Designing an antibody against PurS

How does an antibody grip a surface crowded with negative charge? This site on phosphoribosylformylglycinamidine synthase subunit PurS, from a Bacillota bacterium, mixes many acidic side chains with a few nonpolar ones and an arginine. Carboxylates are costly to pull out of water, so a binder that covers them must offer something in return. All structures and binding effects here are computed estimates that only experiments could confirm.

Target sequence: MKFQGKIKIKLRPSILDPHAHATMKVLQTQGYSNVESLLIGKFMEVVVEAPSLEEAENLIHLLCQEVLTNPIMEDYELEVREV

Starting antibody Fv: VH: EVQLVESGGGLIQPGGSLRLSCAASGLTLGLNRISWVRQAPGKGLEWVSVIKLSGSTIYADSVKGRFTISRDNSKNTLYLQMNSLRAEDTAVYYCARLDTPFASWGQGTLVTVSS VL: DIQMTQSPSSLSASVGDRVTITCQASQDISKWLNWYQQKPGKAPKLLIYDATKLQTGVPSRFSGSGSGTDFTFTISSLQPEDIATYYCQQLLLFPFTFGQGTRLEIK

Predicted starting complex, target first:
């Protein structure tokens, strides 16, 4: 069976993001001073073959931990569905 | 349903060797990583080893060079080869899927290392 | 290695009491922390994962909170069947280390 994982990847809060910092500066320079925060992340979609939803979720979690993210710098959230 | 069943424990003298097996059902070893975790009598839990999906292996410092983890995907079975056993290796050995939310533990197998 | 320090090492409480156990990591582990219950002669049972999420089939009196380095496990109203040893475990980096355990007894 085939399953799609949708993965939202964000820097951990303690990690400074230069891209988000620079974008916030542009927003404030253009007069959007009421923007209080900006978070820039990555989005991934992966399709895997697995015998069940449970096994697909576990596999995609492992892919995130071993390959798709840097666990020291990044957190991720995962949704999995059959396709 | 997932089941992990350890076997191969027993009494062995210091310096001896023993191979533990973990038979898995309800999950595919090639799609999961399973750890060995041990617990000495009356003591806490100690993570021992894992084989990653890639096939690379990781060991706790206390067992490096003496223990070897392996798997046979065709038999859906994980192994722990334990060499140069010491008294401090005396423990119940569990195989466990630690990855959440689908954590699963076997019942454990006792290894006693004693003169 | 990431060291996990649990407090207290043992605890006695009465049925109906609120019980709190803490776990401190030697470095920021984000939310990657499990709490387990282990009864004598049995394998550990997962209660809480990702620091705050209740495992399926676990009673709602169990909860977890915290992130980063400081984590708390709570039993809102202690029941007789909650006699056990409780462990935290970090799952950020290998080796996936456990706390020393907290033995909980009922008075």
């Amino acid at each position: 069976m085939k399953f799609q994982g949708k993965i939202k990847i964000k820097l951990r809060p303690s990690i400074l993001d230069p891209h988000a910092h620079a974008t916030m500066k542009v927003l404030q320079t253009q007069g959007y001073s009421n923007v209080e925060s900006l978070l820039i992340g990555k989005f991934m979609e992966v399709v895997v073959e697995a015998p069940s939803l449970e096994e697909a979720e576990n596999l995609i979690h492992l892919l995130c931990q071993e390959v798709l993210t840097n666990p020291i710098m990044e957190d991720y959230e995962l949704e999995v569905r059959e396709v | 349903e997932v089941q992990l069943v350890e076997s191969g424990g027993g009494l062995i003298q210091p310096g001896g060797s023993l191979r533990l097996s973990c038979a898995a059902s309800g999950l595919t070893l090639g799609l999961n990583r399973i750890s060995w975790v041990r617990q000495a009598p009356g003591k806490g839990l100690e993570w021992v080893s894992v084989i990653k999906l890639s096939g690379s292996t990781i060991y706790a410092d206390s067992v490096k060079g003496r223990f070897t983890i392996s798997r046979d995907n065709s038999k859906n079975t994980l192994y722990l080869q334990m060499n140069s056993l010491r008294a401090e290796d005396t423990a119940v050995y569990y195989c466990a899927r630690l990855d959440t939310p689908f954590a699963s533990w076997g019942q454990g197998t006792l290894v006693t290392v004693s003169s | 290695d990431i060291q996990m320090t649990q407090s207290p090492s043992s605890l006695s409480a009465s049925v109906g009491d609120r019980v709190t156990i803490t776990c401190q990591a030697s470095q920021d582990i984000s939310k990657w922390l499990n709490w387990y219950q282990q009864k004598p002669g049995k394998a550990p049972k997962l209660l809480i994962y990702d620091a705050t999420k209740l495992q399926t089939g676990v009673p709602s009196r169990f909860s977890g909170s915290g992130s980063g380095t400081d984590f708390t496990f709570t039993i809102s109203s202690l029941q007789p069947e909650d006699i056990a040893t409780y462990y935290c475990q970090q799952l950020l980096l290998f080796p996936f280390t456990f706390g020393q355990g907290t033995r909980l007894e009922i008075k």

Numbering is sequential along each chain. Each mutant is built on and compared with the best design so far, the incumbent.

1. Heavy-chain Leu27 in CDR-H1 grazes target Glu55, and light-chain Ser30 in CDR-L1 hydrogen-bonds to target Asp75. Is the heavy-chain L27F + light-chain S30H mutant worse at binding than the starting design? Prediction: No, it is far better, and becomes the incumbent. The phenylalanine still only grazes Glu55. The histidine hydrogen-bonds to target Arg12, Asp75 and the Glu74 backbone, and rests against Arg12 and Ile72. Among other shifts, light-chain Lys31 gains a salt bridge to Asp75. This network suggests the histidine matters more, though a paired change cannot establish that.

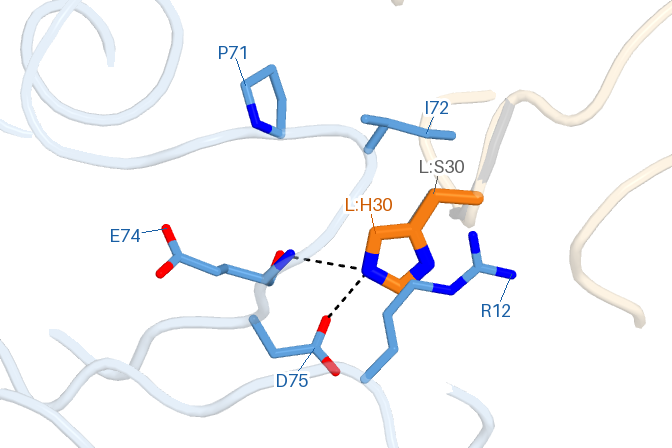
Light-chain S30H near target Arg12, Ile72, Glu74 and Asp75, with the old binder overlaid on the new pose, the old side chain gray, the new orange and the target blue. Here and below, any dashes link polar atoms that lie close in one sampled model; the discussion ignores those that don't recur across predictions.

2. Light-chain His30 now links target Arg12, Glu74 and Asp75. Can H30E be regarded as beneficial for engaging the target? Prediction: No, it is highly detrimental. The mutant cannot be placed reliably on the target. A carboxylate beside Glu74 and Asp75 plausibly meets repulsion.

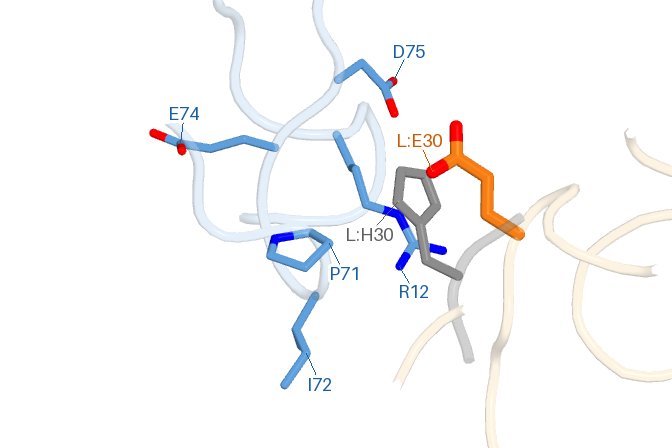
Light-chain H30E near target Arg12, Glu74 and Asp75.

3. Light-chain Ile29, also in CDR-L1, just brushes target Ile72. Suppose someone swaps in I29P. Is that an upgrade for binding? Prediction: No, a downgrade. Proline makes no lasting contact. Although some contacts appear elsewhere, light-chain Lys31 loses its salt bridge and light-chain Trp32 its hydrogen bond to the target Pro71 backbone. Proline's rigid backbone may distort the loop.

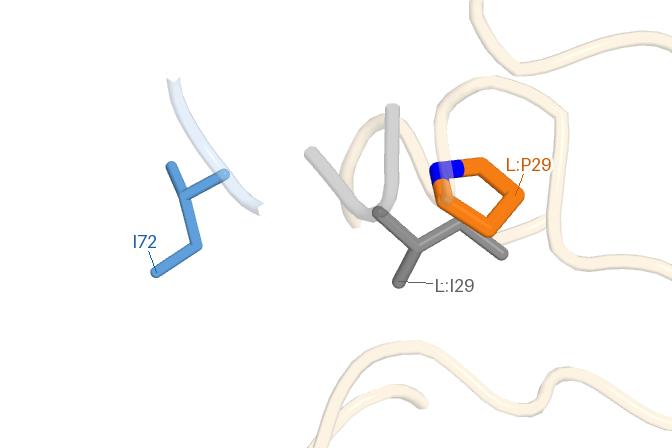
Light-chain I29P with target Ile72.

4. Heavy-chain Arg33 in CDR-H1 lies against target Leu62 and Glu66, forming a salt bridge with the latter. Is R33P worse at binding than the incumbent? Prediction: Yes, far worse. No dependable bound arrangement emerges. Losing the charge pair and constraining the loop could both contribute.

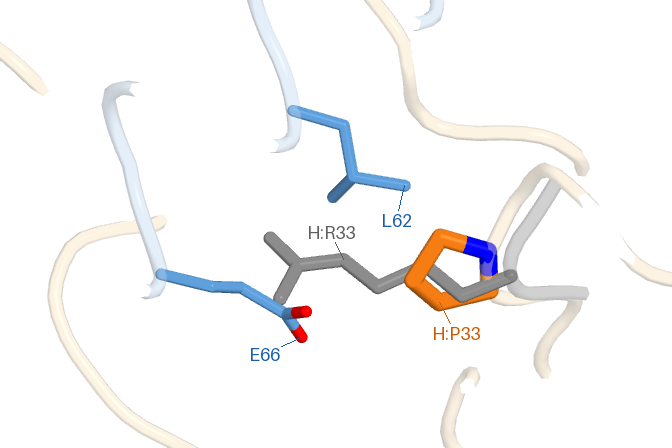
Heavy-chain R33P, overlaid on the earlier design's pose, with target Leu62 and Glu66.

5. Return to light-chain Ile29, at the edge of target Ile72. Can I29S be considered beneficial? Prediction: No, it is inconsequential, and the incumbent stays. Serine has no persistent contact, so the isoleucine's faint touch seems dispensable.

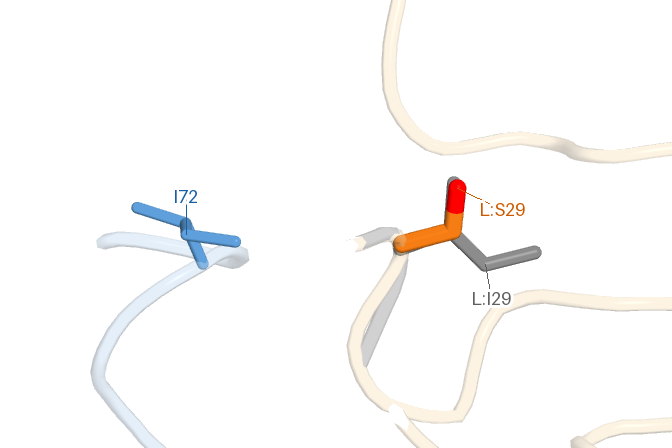
Light-chain I29S with target Ile72.

6. Suppose that same light-chain isoleucine, skimming target Ile72, undergoes I29F. Would that be an upgrade? Prediction: Yes, an upgrade, and the new incumbent. Phenylalanine also just skims Ile72, while light-chain Asp28 stops leaning on that residue. The contacts do not explain the gain.

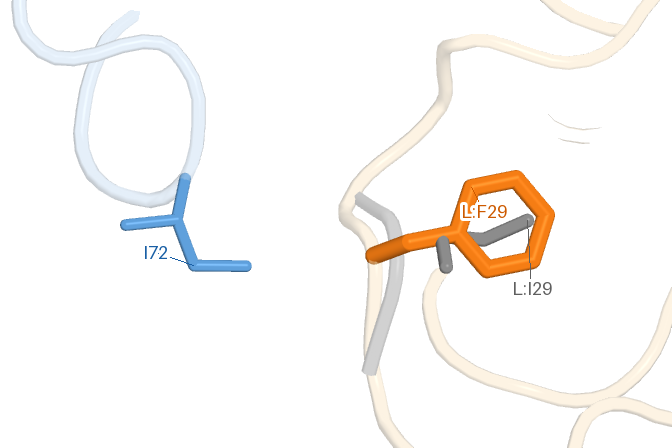
Light-chain I29F with target Ile72.

7. Light-chain His30 still bonds to target Arg12, Asp75 and the Glu74 backbone. Is the reversion H30S worse at binding than the incumbent? Prediction: Yes, much worse. Serine touches Arg12 but makes none of those hydrogen bonds, probably because it is too short to span the partners. This isolates the histidine's value.

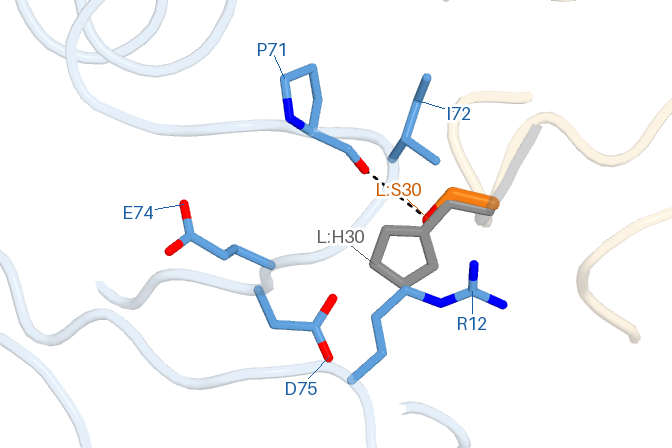
Light-chain H30S near target Arg12, Glu74 and Asp75.

8. Heavy-chain Leu31 in CDR-H1 lightly contacts target Pro51, Leu59 and Leu62, while heavy-chain Phe102 in CDR-H3 covers target Glu54, Glu57 and Asn58. Can L31K + F102S be regarded as beneficial? Prediction: No, it is strongly detrimental. The lysine grazes target Glu49, Leu59 and Leu62, and the serine hydrogen-bonds to Glu54 and Asn58. Heavy-chain Thr28 and Asn32 lose hydrogen bonds to target Glu55 and Asn58, respectively. This mutant alone cannot tell us which change is responsible.

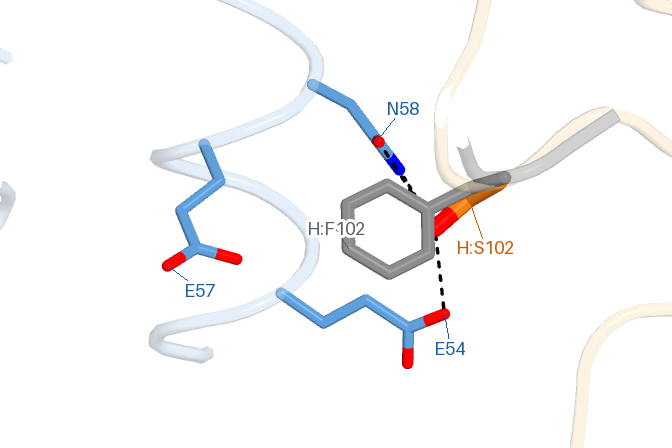
Heavy-chain F102S with target Glu54, Glu57 and Asn58.

9. Heavy-chain Phe27 brushes target Glu55, and heavy-chain Arg97 in CDR-H3 brushes target Asn58. Would swapping in F27Y + R97N be an upgrade? Prediction: No, a downgrade. The tyrosine keeps the faint contact, while the new asparagine holds none. Removing positive charge near an acidic helix may hurt, but neither change is tested alone.

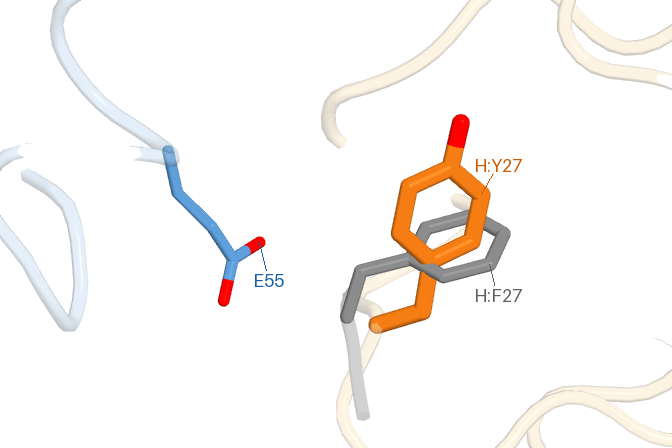
Heavy-chain F27Y with target Glu55.

10. Heavy-chain Asn32 in CDR-H1 hydrogen-bonds to target Asn58. Does N32R bind worse than the incumbent? Prediction: Yes, it is worse. Arginine rests against Asn58 without that bond, although heavy-chain Lys52 gains a salt bridge to target Glu66. Extra positive charge apparently cannot make up for a poorer local fit.

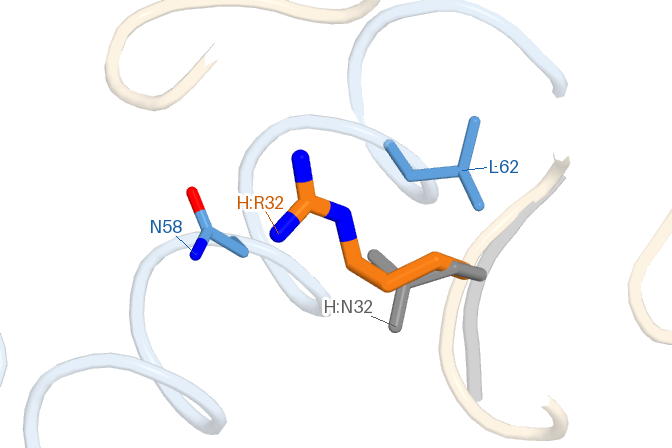
Heavy-chain N32R with target Asn58 and Leu62.

11. Heavy-chain Leu53 in CDR-H2 just reaches target Leu59. Can L53V be called beneficial? Prediction: No, it makes little difference and is not kept. Valine grazes target Leu62 instead, seemingly trading one marginal nonpolar contact for another.

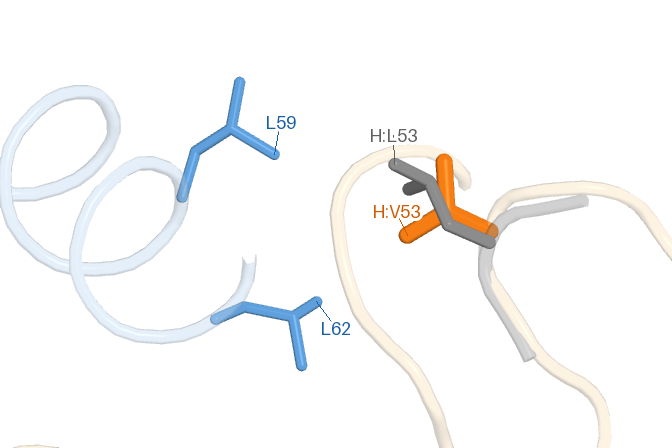
Heavy-chain L53V with target Leu59 and Leu62.

12. Heavy-chain Phe102 still covers target Glu54, Glu57 and Asn58. Suppose someone swaps in F102S alone. Is that an upgrade? Prediction: Yes, an upgrade, and it becomes the incumbent. Serine hydrogen-bonds to Asn58, while heavy-chain Asn32 gives up its bond there. A small hydroxyl probably suits this polar patch better than an aromatic ring. Mutant 8 differs from this one only by heavy-chain L31K, which implicates the lysine in that loss.

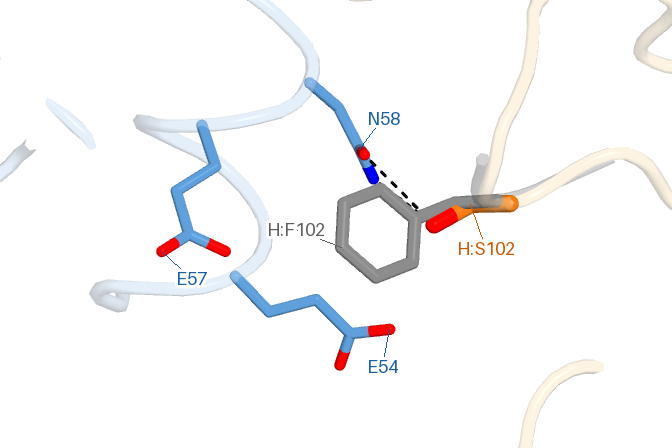
Heavy-chain F102S with target Glu54, Glu57 and Asn58.

13. Light-chain His30 holds its network around target Arg12 and Asp75, and light-chain Leu92 in CDR-L3 sits against target Pro71 and Ile72. Is H30W + L92Q worse at binding than the incumbent? Prediction: Yes, far worse. Tryptophan lies against target Arg12, Glu74 and Asp75 without hydrogen bonds, and glutamine scarcely reaches the nonpolar pair. Either loss, or both, could be responsible.

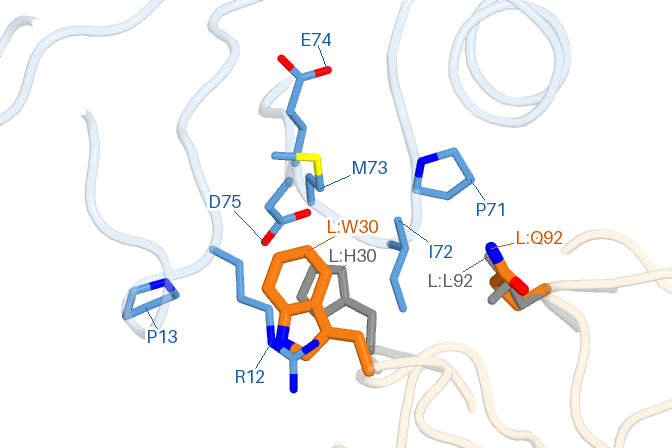
Light-chain H30W + L92Q near target Arg12, Pro71, Ile72, Glu74 and Asp75.

14. In the present incumbent, heavy-chain Leu53 rests against target Leu62. Can L53V be regarded as beneficial in this setting? Prediction: No, it is again inconsequential, and leucine stays. Valine meets Leu62 only lightly, suggesting that close packing here contributes little.

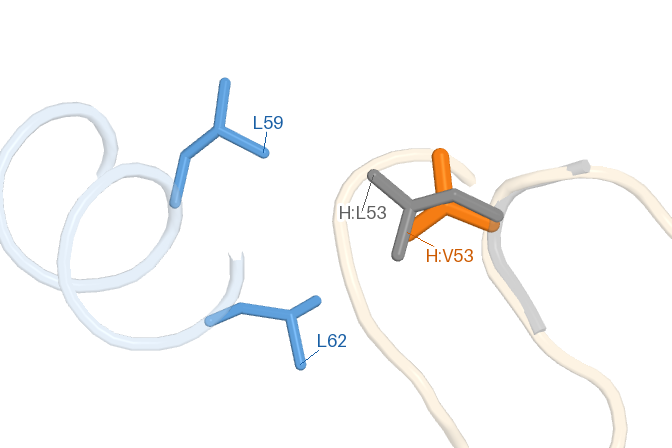
Heavy-chain L53V with target Leu59 and Leu62.

15. Light-chain Asp28 in CDR-L1 forms a salt bridge with target Arg12. Would swapping in D28K be an upgrade? Prediction: No, a large downgrade. The new lysine finds no stable partner, light-chain His30 loses contact with target Ile72, and light-chain Lys31 loses its bridge to target Asp75. Repulsion from Arg12 likely unsettles the loop, however acidic the wider site is.

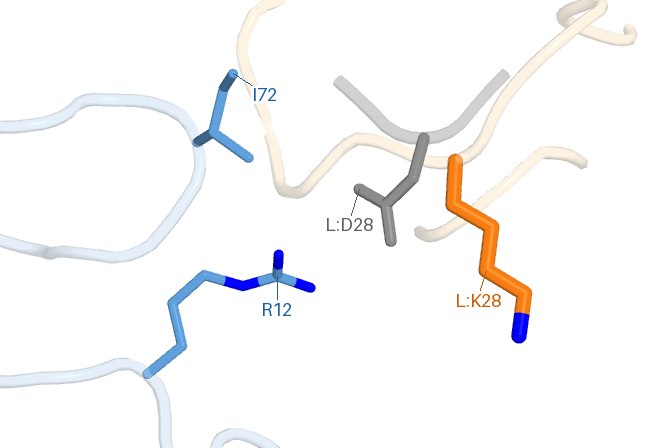
Light-chain D28K with target Arg12 and Ile72.

16. Heavy-chain Leu31 skims target Pro51, Leu59 and Leu62, while heavy-chain Arg33 lies along Leu62 and pairs with target Glu66. Does L31I + R33A bind worse than the incumbent? Prediction: Yes, much worse. Isoleucine keeps similar light contacts, and alanine still meets Leu62, but the salt bridge is gone. That is the likeliest cause, though the changes are not separated.

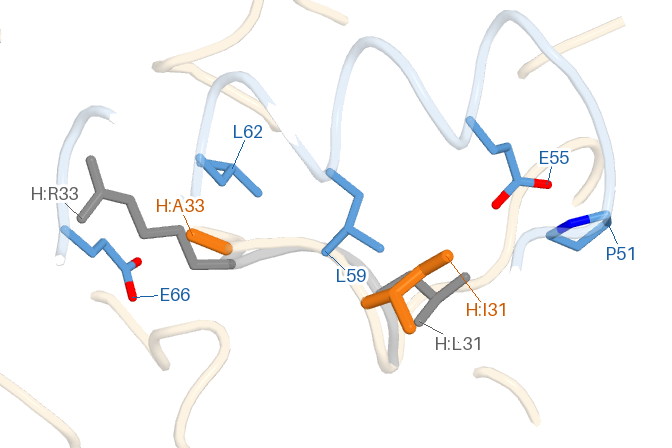
Heavy-chain L31I + R33A near target Pro51, Leu59, Leu62 and Glu66.

17. Consider heavy-chain Leu31 by itself, bordering target Pro51, Leu59 and Leu62. Can L31N be considered beneficial? Prediction: No, it is detrimental. Asparagine grazes only the two leucines. As with lysine, a polar group seems ill suited to these nonpolar neighbours.

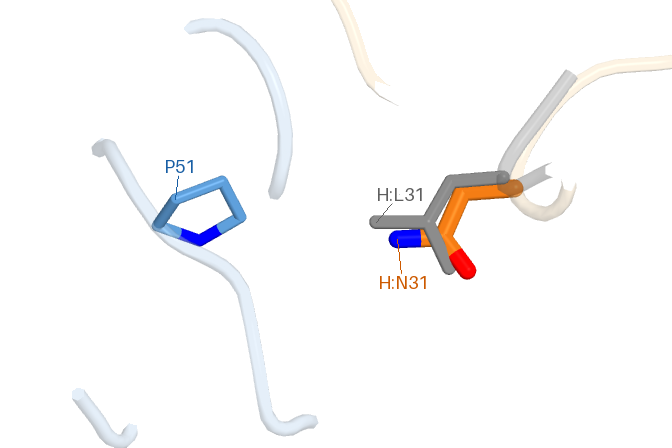
Heavy-chain L31N with target Pro51.

18. Heavy-chain Leu31 borders that same patch, and heavy-chain Thr100 in CDR-H3 brushes target His61. Suppose someone swaps in L31Y + T100L. Would that be an upgrade? Prediction: No, a downgrade. Tyrosine settles against target Ala50 and Pro51, leaving Leu59 and Leu62, while the new leucine grazes target Asn58 and His61. The contacts give no clear cause, and either change may be responsible.

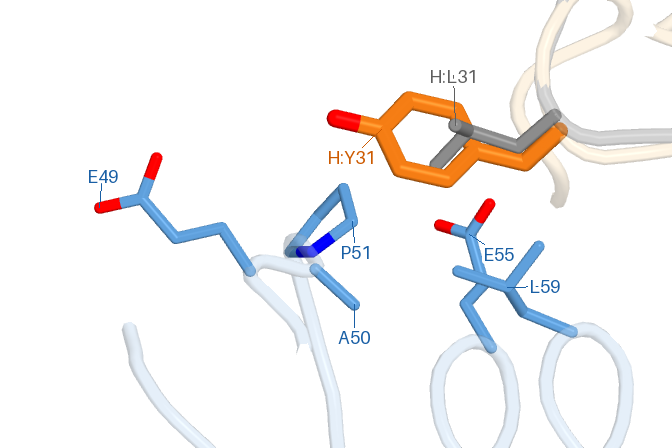
Heavy-chain L31Y near target Ala50, Pro51 and Leu59.

The best design overall is mutant 12, carrying heavy-chain L27F + F102S and light-chain I29F + S30H. It is predicted to bind far better than the start, and its interface is modelled with confidence.

Final sequence: VH: EVQLVESGGGLIQPGGSLRLSCAASGFTLGLNRISWVRQAPGKGLEWVSVIKLSGSTIYADSVKGRFTISRDNSKNTLYLQMNSLRAEDTAVYYCARLDTPSASWGQGTLVTVSS VL: DIQMTQSPSSLSASVGDRVTITCQASQDFHKWLNWYQQKPGKAPKLLIYDATKLQTGVPSRFSGSGSGTDFTFTISSLQPEDIATYYCQQLLLFPFTFGQGTRLEIK

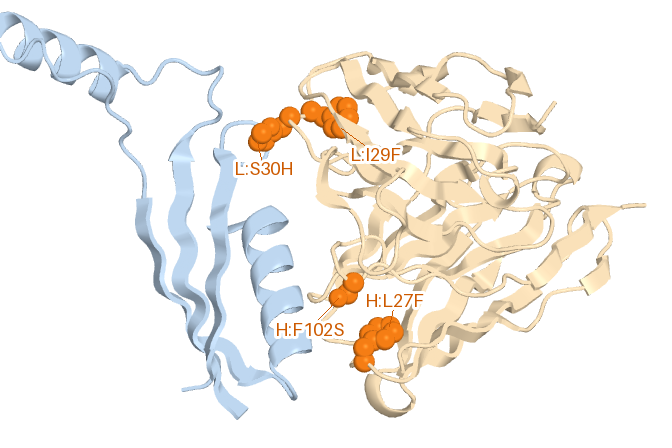
The whole final complex, with the target pale blue, the binder pale orange and the side chains that differ from the start as orange spheres.

So what does this target want? On the light chain, the predictions favor histidine at 30 to link target Arg12, Glu74 and Asp75, flanked by an acid at 28 for Arg12 and a base at 31 for Asp75. Light-chain Trp32 and Leu92 supply nonpolar cover around target Pro71 and Ile72, and phenylalanine is favored at light-chain 29 for unclear reasons.

On the heavy chain, they favor arginine at 33 for target Glu66 and Leu62, a small polar serine at 102 for target Asn58, and leucine over lysine or asparagine at 31. Heavy-chain Thr28 hydrogen-bonds to target Glu55, and heavy-chain 53 accepts leucine or valine.

The predictions argue against proline at light-chain 29 or heavy-chain 33, against giving up the hydrogen bonds of light-chain His30, and against adding positive charge merely because the site is acidic. A charged side chain appears to pay off where it meets a well-placed partner.